The target is a carrier domain-containing protein from Micromonosporaceae. The site is a largely nonpolar helical surface with an adjoining loop and charged residues around its rim, and the second and third helices of an 81-residue minibinder lie against it. All structures and binding outcomes here are computed, not measured.

Target sequence: MRRTRAGTVTAAQVSPPDVAAVVRAAWQEVFDTPHLADDADFFALGGSSLHAVRIIARVGEDLDLDVSVRAILETRTIRAMVSWVRAALADAGDGDRCDS

Starting binder, the first parent sequence: PSERLRRDLERLFQEASRFLSGRGGKYRPRKSDVRRIFRRMTRILDAYPDDPEAQAIVQRMGDFLFPIRVEIEDRERRDRQ

Computed backbone of the complex, before any changes:
């Protein structure tokens, strides 16, 4: 029965979370600007430790993921952070759950 | 500054105080403990977005906890290997 199209989900699961949209929205909200290039550098934008805390908390809440502080300090950009988060979600889907 | 803000800040400091007075290895904080505090910090800033005292206090808390979170992440990573 599985592996056919019989497991069709409802419209409430129209698409998996768009990681890029979630990350971009968090950066836009925290830096209070709608105009952010995907390759804009976190530190060139004036990012502080508090900006980083707010971004990782928002992304983590939206995706139920404990986002590493290194996910933003080492990647520096929206594009690179999106890649990091996608990889982390793939690993978390194997059994790691974020405790609240 | 409201009474509610003072209570929120006192709770934040109470939760963070174990990292200040840490008596060696008796308490082994986990990254989830720090995440819980990060959430509270974010909620305080969202509730009081234009309060300069709240901003300054939460900024100092962030500066204190950020390197601690890095160290905890590194320790938990080593423990997995």
């Amino acid at each position: 029965m599985r592996r056919t199209r019989a497991g069709t989900v409802t419209a409430a699961q129209v698409s998996p979370p768009d990681v890029a949209a979630v990350v971009r929205a968090a950066w836009q909200e925290v830096f209070d600007t709608p105009h952010l290039a995907d390759d804009a550098d976190f530190f060139a934008l004036g990012g502080s430790s508090l900006h980083a805390v707010r971004i990782i908390a928002r992304v983590g809440e939206d995706l139920d993921l404990d986002v590493s502080v290194r996910a933003i300090l080492e990647t520096r950009t929206i594009r690179a952070m999106v890649s990091w988060v996608r990889a982390a979600l793939a690993d978390a889907g194997d059994g790691d759950r974020c405790d609240s | 500054p409201s009474e509610r803000l003072r209570r929120d800040l006192e709770r934040l400091f109470q939760e963070a105080s174990r990292f200040l007075s840490g008596r060696g290895g008796k308490y082994r904080p986990r990254k989830s403990d720090v995440r819980r505090i990060f959430r509270r910090m974010t909620r305080i800033l969202d509730a009081y977005p234009d309060d300069p005292e709240a901003q300054a206090i939460v900024q100092r808390m962030g500066d204190f906890l950020f390197p601690i979170r890095v160290e905890i992440e590194d320790r938990e990573r080593r423990d997995r290997q």

What happens when binder Phe66, which rests on target Ser49, Ala52, Val53, Val69 and Leu73, is changed to Asn? The design scores far below the parent sequence, and no reliable pose emerges. A small polar amide is probably a poor match for this greasy patch.

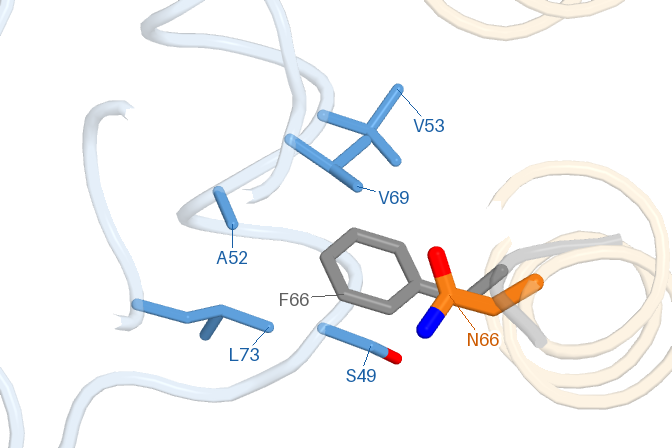
Phe66 to Asn laid onto the earlier pose, with the old side chain gray, the new one orange, and target Ser49, Ala52, Val53, Val69 and Leu73 blue. The close-ups each come from a single predicted structure, whose polar contacts are dashed; a bond that most other predictions lack is treated as absent in the text.

Binder Glu73 touches target Ser68 and hydrogen bonds to it and to the backbone of Val69. What does Glu73 to Lys do? The predicted effect is strongly negative, leaving the binder's placement uncertain. Lysine cannot accept hydrogen bonds as a carboxylate does, which likely matters here.

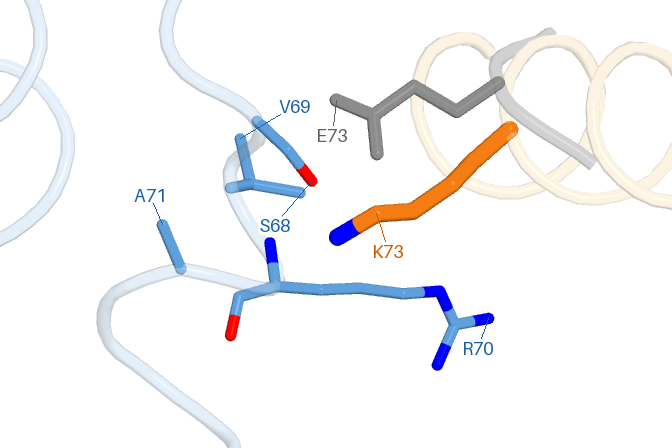
Glu73 to Lys laid onto the earlier pose, with target Ser68, Val69, Arg70 and Ala71.

How does Asp74 to Gln fare, given that this binder aspartate forms a salt bridge with target Arg70? It comes out far behind in the prediction, without a dependable pose. The longer, neutral glutamine presumably cannot replace the charge pairing.

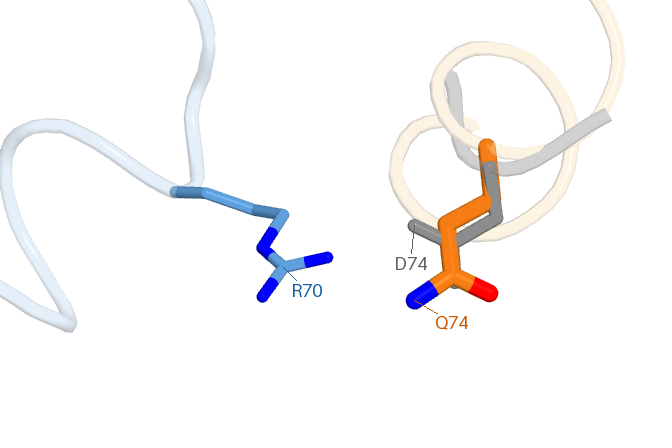
Asp74 to Gln beside target Arg70.

Binder Phe38 lies against target Val53, Ile56 and Val69. What follows from Phe38 to Met? The substitution is expected to reduce affinity sharply, and the complex cannot be modelled with confidence. Methionine is also nonpolar, so the ring's breadth and rigidity may be what counts.

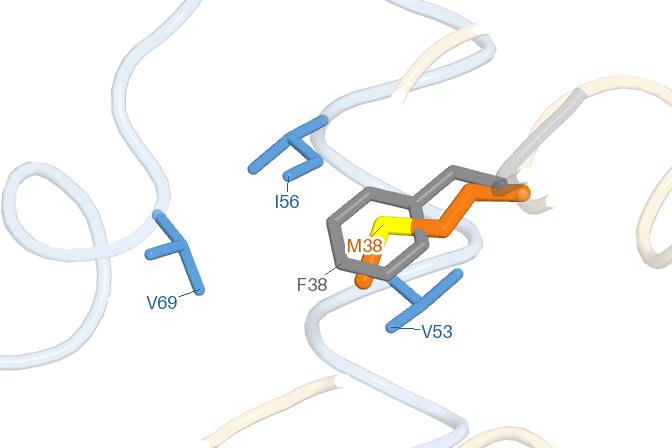
Phe38 to Met with target Val53, Ile56 and Val69.

What about Val70 to Ile, where the binder's valine only grazes target Val69 and Arg70? This design scores far above the parent sequence and takes its place. Isoleucine settles against target Val69, its extra carbon probably closing a gap in the nonpolar packing. Elsewhere, binder Arg39 takes over from Arg43 in pairing with target Glu61.

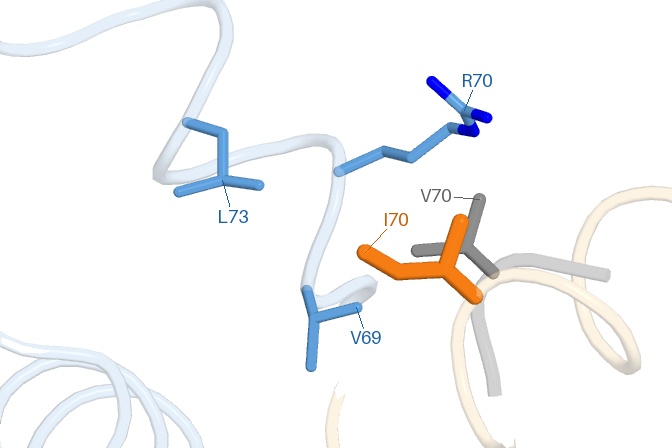
Val70 to Ile with target Val69, Arg70 and Leu73.

Binder Asp46 pairs with target Arg58 and sits near the like-charged Glu29. How does Asp46 to Glu compare? It falls far behind in the prediction. The glutamate keeps the charge but finds no lasting partner, while binder Gln59 gains a hydrogen bond to target Ser49. The longer side chain may fit poorly, though the lost bridge alone may not explain so large a drop.

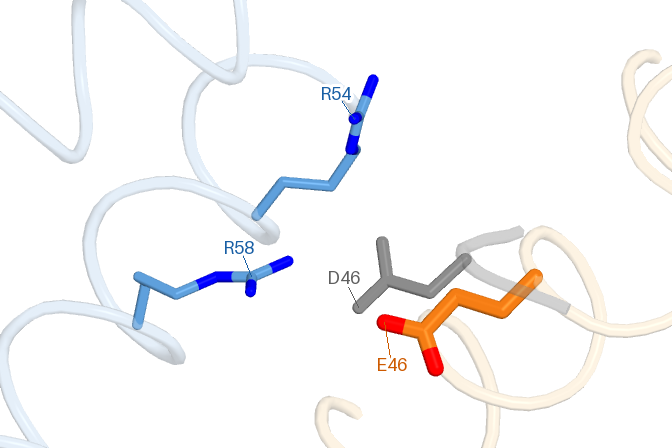
Asp46 to Glu with target Arg54 and Arg58.

What if Arg35 to Pro, Ile70 to Leu and Arg77 to Lys come together? In the parent sequence, Arg35 hydrogen bonds to the backbone of target Gly60 and Leu65 and leans on Asp66, Ile70 meets target Val69, and Arg77 lies near the like-charged target Arg70. The predicted effect is strongly negative, with no trustworthy pose. Proline could disturb the second helix, but the blame cannot be assigned to one substitution.

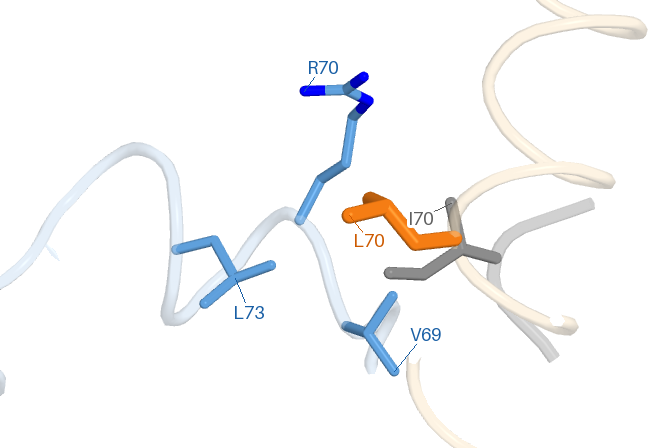
Ile70 to Leu with target Val69, Arg70 and Leu73.

Binder Gly62 hardly reaches target Ser49. What comes of Gly62 to Ala? The substitution is expected to enhance affinity and joins Ile70 in the parent sequence. The new methyl group nestles against target Ser49 and Leu50. It probably fills a small space, and alanine also favors a helix more than glycine does.

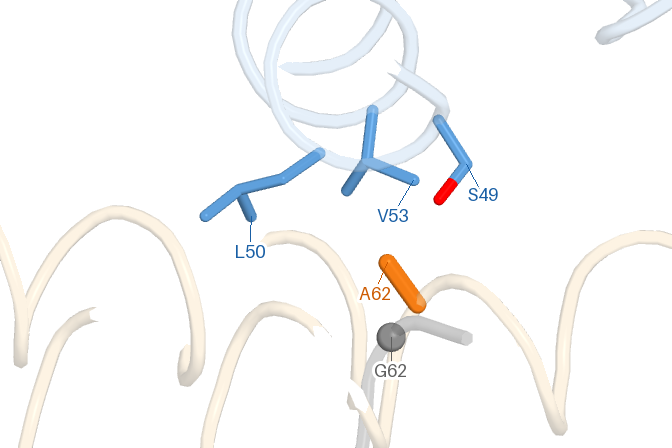
Gly62 to Ala with target Ser49, Leu50 and Val53.

What is the effect of Arg35 to Lys, at the binder residue that bonds to the backbone of target Gly60 and Leu65 and rests on Asp66? The design scores far below the parent sequence. Lysine only brushes target Leu65 and Asp66, and binder Phe38 slips off target Val69, although binder Lys31 and Glu73 gain contacts. Arginine's forked tip can likely span backbone carbonyls that a single amine cannot.

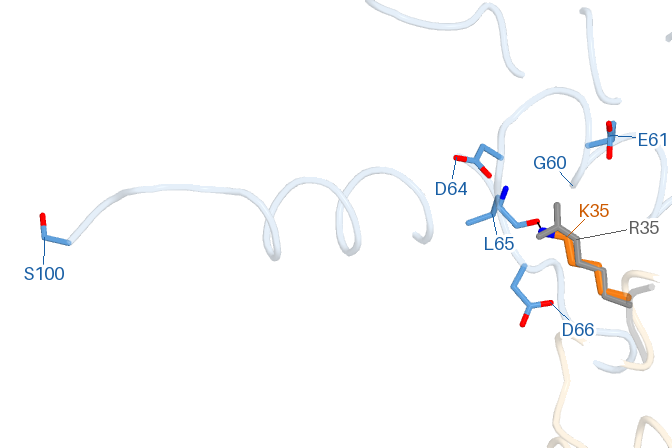
Arg35 to Lys with target Gly60, Glu61, Leu65 and Asp66.

Binder Arg69 forms a salt bridge with target Asp66, bonds to the backbone of Val67 and touches Val69. How does Arg69 to Phe turn out? The prediction puts it far behind. The ring keeps only the contact with target Val69, and despite some gains elsewhere, binder Ala62 leaves target Ser49 and Leu50. The target's loop seems to need a polar partner that phenylalanine cannot supply.

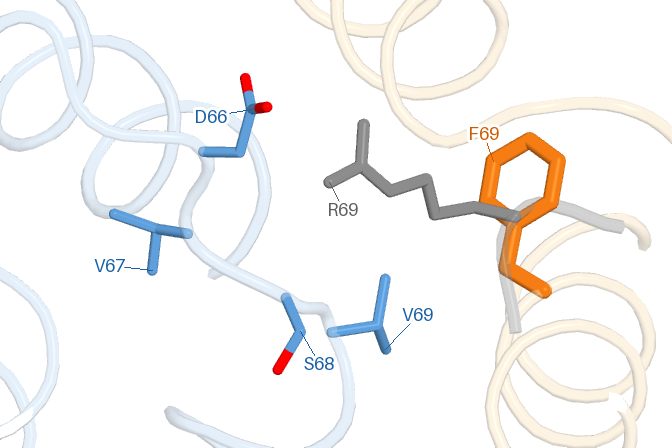
Arg69 to Phe with target Asp66, Val67, Ser68 and Val69.

What do Asp46 to Gln, Asp63 to Asn and Arg69 to Asn do together? The original binder residues pair with target Arg58, hydrogen bond to Ser49, and engage Asp66, Val67 and Val69, respectively. The combination is expected to reduce affinity greatly. Asn63 still bonds to target Ser49, but Gln46 has no stable partner, Asn69 touches only target Val69, and binder Phe38 loses part of its packing. The missing salt bridges may contribute, though the effects cannot be separated.

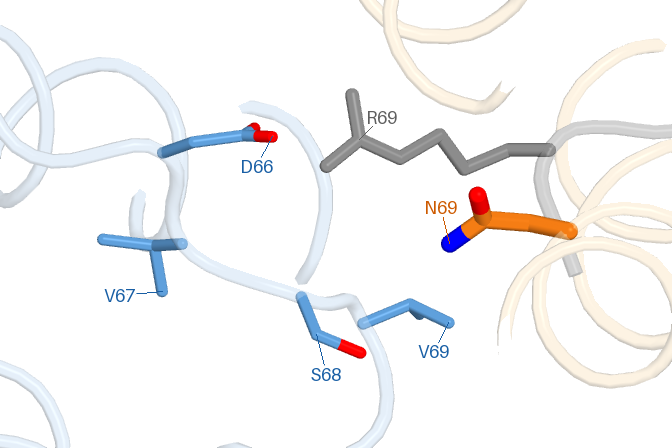
Arg69 to Asn with target Asp66, Val67, Ser68 and Val69.

How does Phe66 to Tyr perform, adding a hydroxyl to the binder ring that covers target Ser49, Ala52, Val53, Val69 and Leu73? It scores below the parent sequence. Tyrosine holds on to target Val69 and Leu73 but loses the rest. As with asparagine, a polar group appears ill suited to this patch, and the hydroxyl may also crowd it.

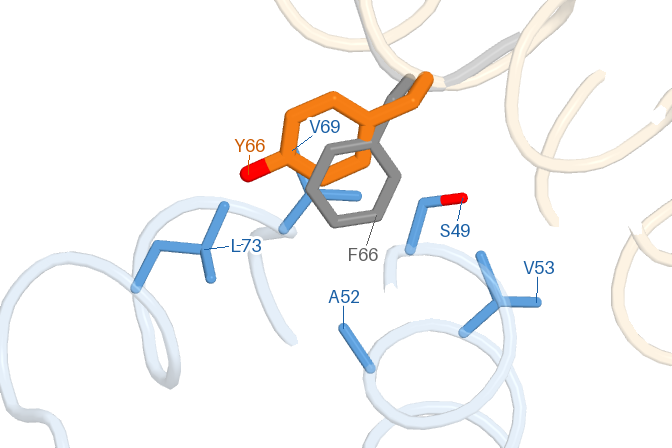
Phe66 to Tyr with target Ser49, Ala52, Val53, Val69 and Leu73.

Binder Arg35 and Arg69 hold the target's loop around Asp66, while Leu45 lies on target Leu50 and Arg54. What results from Arg35 to Asn, Leu45 to Glu and Arg69 to Val? The predicted effect is large and negative. Asn35 bonds to target Asp66, Glu45 pairs with Arg54, and the new valine touches target Val69. However, both arginines' backbone bonds are gone, and binder Phe66 and Ile70 lose packing. These losses plausibly outweigh the gains, though no substitution is isolated.

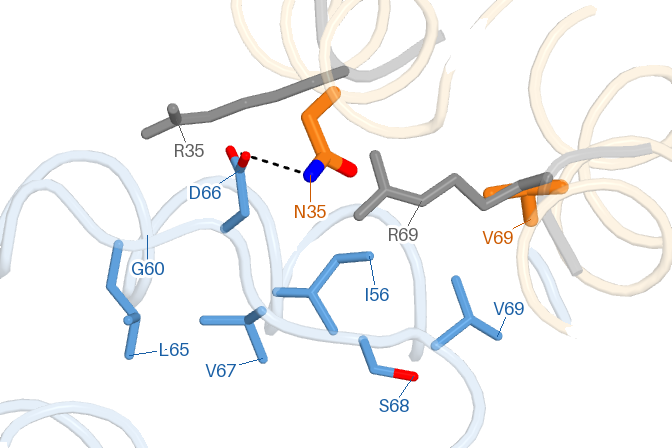
Arg35 to Asn and Arg69 to Val with target Gly60, Leu65, Asp66, Val67 and Val69.

What does Glu73 to Tyr do at the binder position that bonds to target Ser68 and the backbone of Val69? The design comes out far behind in the prediction, and its pose is unresolved. Together with the lysine result, this suggests a need for a carboxylate where the target's loop enters a helix.

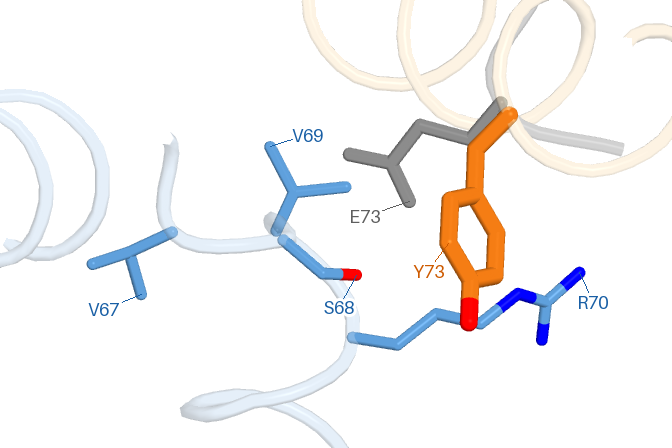
Glu73 to Tyr laid onto the earlier pose, with target Val67, Ser68, Val69 and Arg70.

Binder Ser32 touches Ser100, the target's last residue. Where does Ser32 to Asn land? It scores about level with the parent sequence, which keeps its serine. Asparagine skims target Asp66 and Asp99, and binder Arg43 regains its bridge to target Glu61. This peripheral position probably contributes little with either residue.

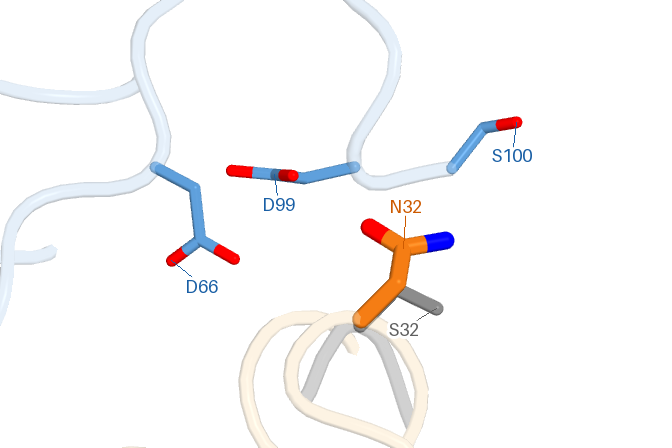
Ser32 to Asn with target Asp66, Asp99 and Ser100.

How do Thr42 to Val, Leu45 to His and Gln59 to Glu fare as a set? Binder Thr42 has only glancing contact with target Val53, Arg54, Ala57 and Arg58, Leu45 lies on Leu50 and Arg54, and Gln59 bonds to Ser48 and Ser49 while touching Leu50. The design comes out ahead in the prediction, and all three enter the parent sequence. Val42 and His45 rest on target Arg54, and Glu59 stays on Leu50 without the hydrogen bonds. Better packing around Arg54 may help, but the credit cannot be divided. Binder Asp46 loses its bridge to target Arg58, so that pairing appears dispensable here.

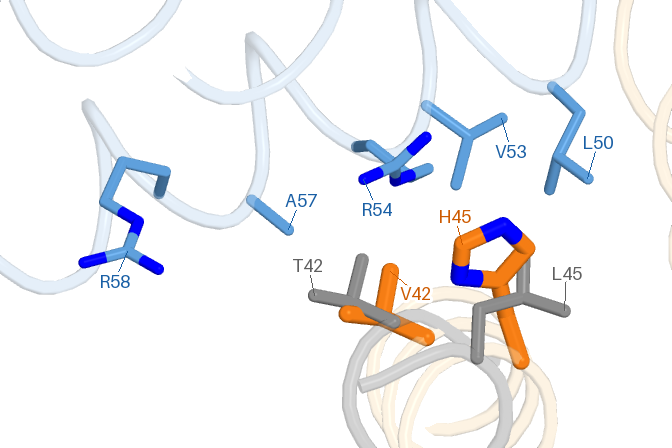
Thr42 to Val and Leu45 to His with target Leu50, Val53, Arg54, Ala57 and Arg58.

What happens with Phe38 to Tyr, Phe66 to Leu and Arg69 to Phe? The binder's two phenylalanines cover the nonpolar surface around target Val53 and Val69, and Arg69 pairs with target Asp66 and touches Val69. The design scores far below the parent sequence. Tyr38 retains only target Val53, Leu66 only Ser49 and Val69, and Phe69 makes no persistent contact. Thinner central packing and the lost salt bridge probably both contribute.

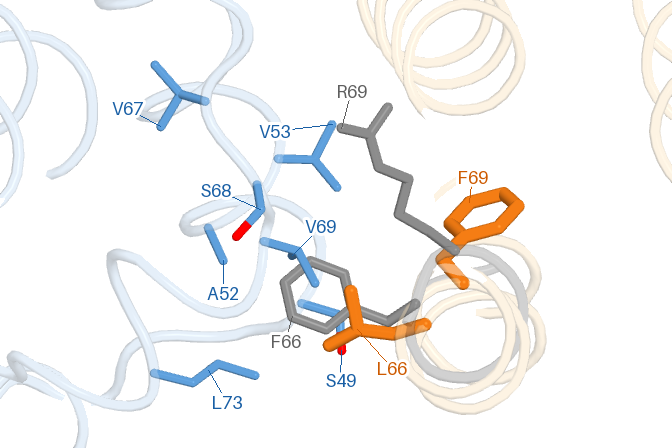
Phe66 to Leu and Arg69 to Phe with target Ser49, Ala52, Val53, Val69 and Leu73.

In the present parent sequence, Arg35 still bonds to the backbone of target Gly60 and Leu65 and rests on Asp66. What does Arg35 to Lys do in this setting? It is expected to reduce affinity, by a smaller margin than before. Binder Lys35 and Lys31 both pair with target Asp66, and binder Met41 reaches target Val53. The backbone bonds are again missing, which suggests that charge alone does not replace them.

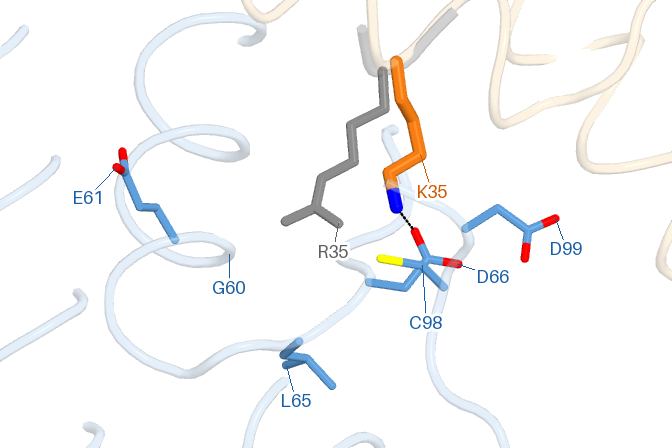
Arg35 to Lys with target Gly60, Glu61, Leu65 and Asp66.

The best design overall carries Thr42 to Val, Leu45 to His, Gln59 to Glu, Gly62 to Ala and Val70 to Ile. It scores far above the starting binder, and its interface is predicted with confidence.

Final sequence: PSERLRRDLERLFQEASRFLSGRGGKYRPRKSDVRRIFRRMVRIHDAYPDDPEAQAIVERMADFLFPIRIEIEDRERRDRQ

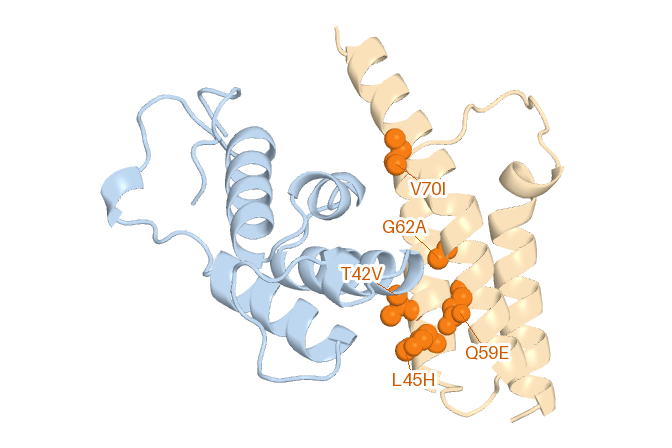
The final complex, with the target pale blue, the binder pale orange and the side chains that differ from the start as orange spheres.

For this target, the predictions favor a nonpolar center with well-placed charges around it. Binder Phe38 and Phe66 cover the surface around target Val53 and Val69, and phenylalanine beats every alternative tried at either position. Small nonpolar additions beside them help: Ile70 against target Val69, and Ala62 against target Ser49 and Leu50. Val42, His45 and Glu59 are favored as a group along target Arg54 and Leu50.

At the rim, the predictions favor binder Arg35 for the backbone of target Gly60 and Leu65, Arg69 for target Asp66, Glu73 for target Ser68 and the neighboring backbone, and Asp74 for target Arg70. They weigh against polar groups or flexible replacements in the center, and against removing or reversing these rim charges. Even keeping the charge is no guarantee, since lysine at binder position 35 and glutamate at 46 both lower predicted binding.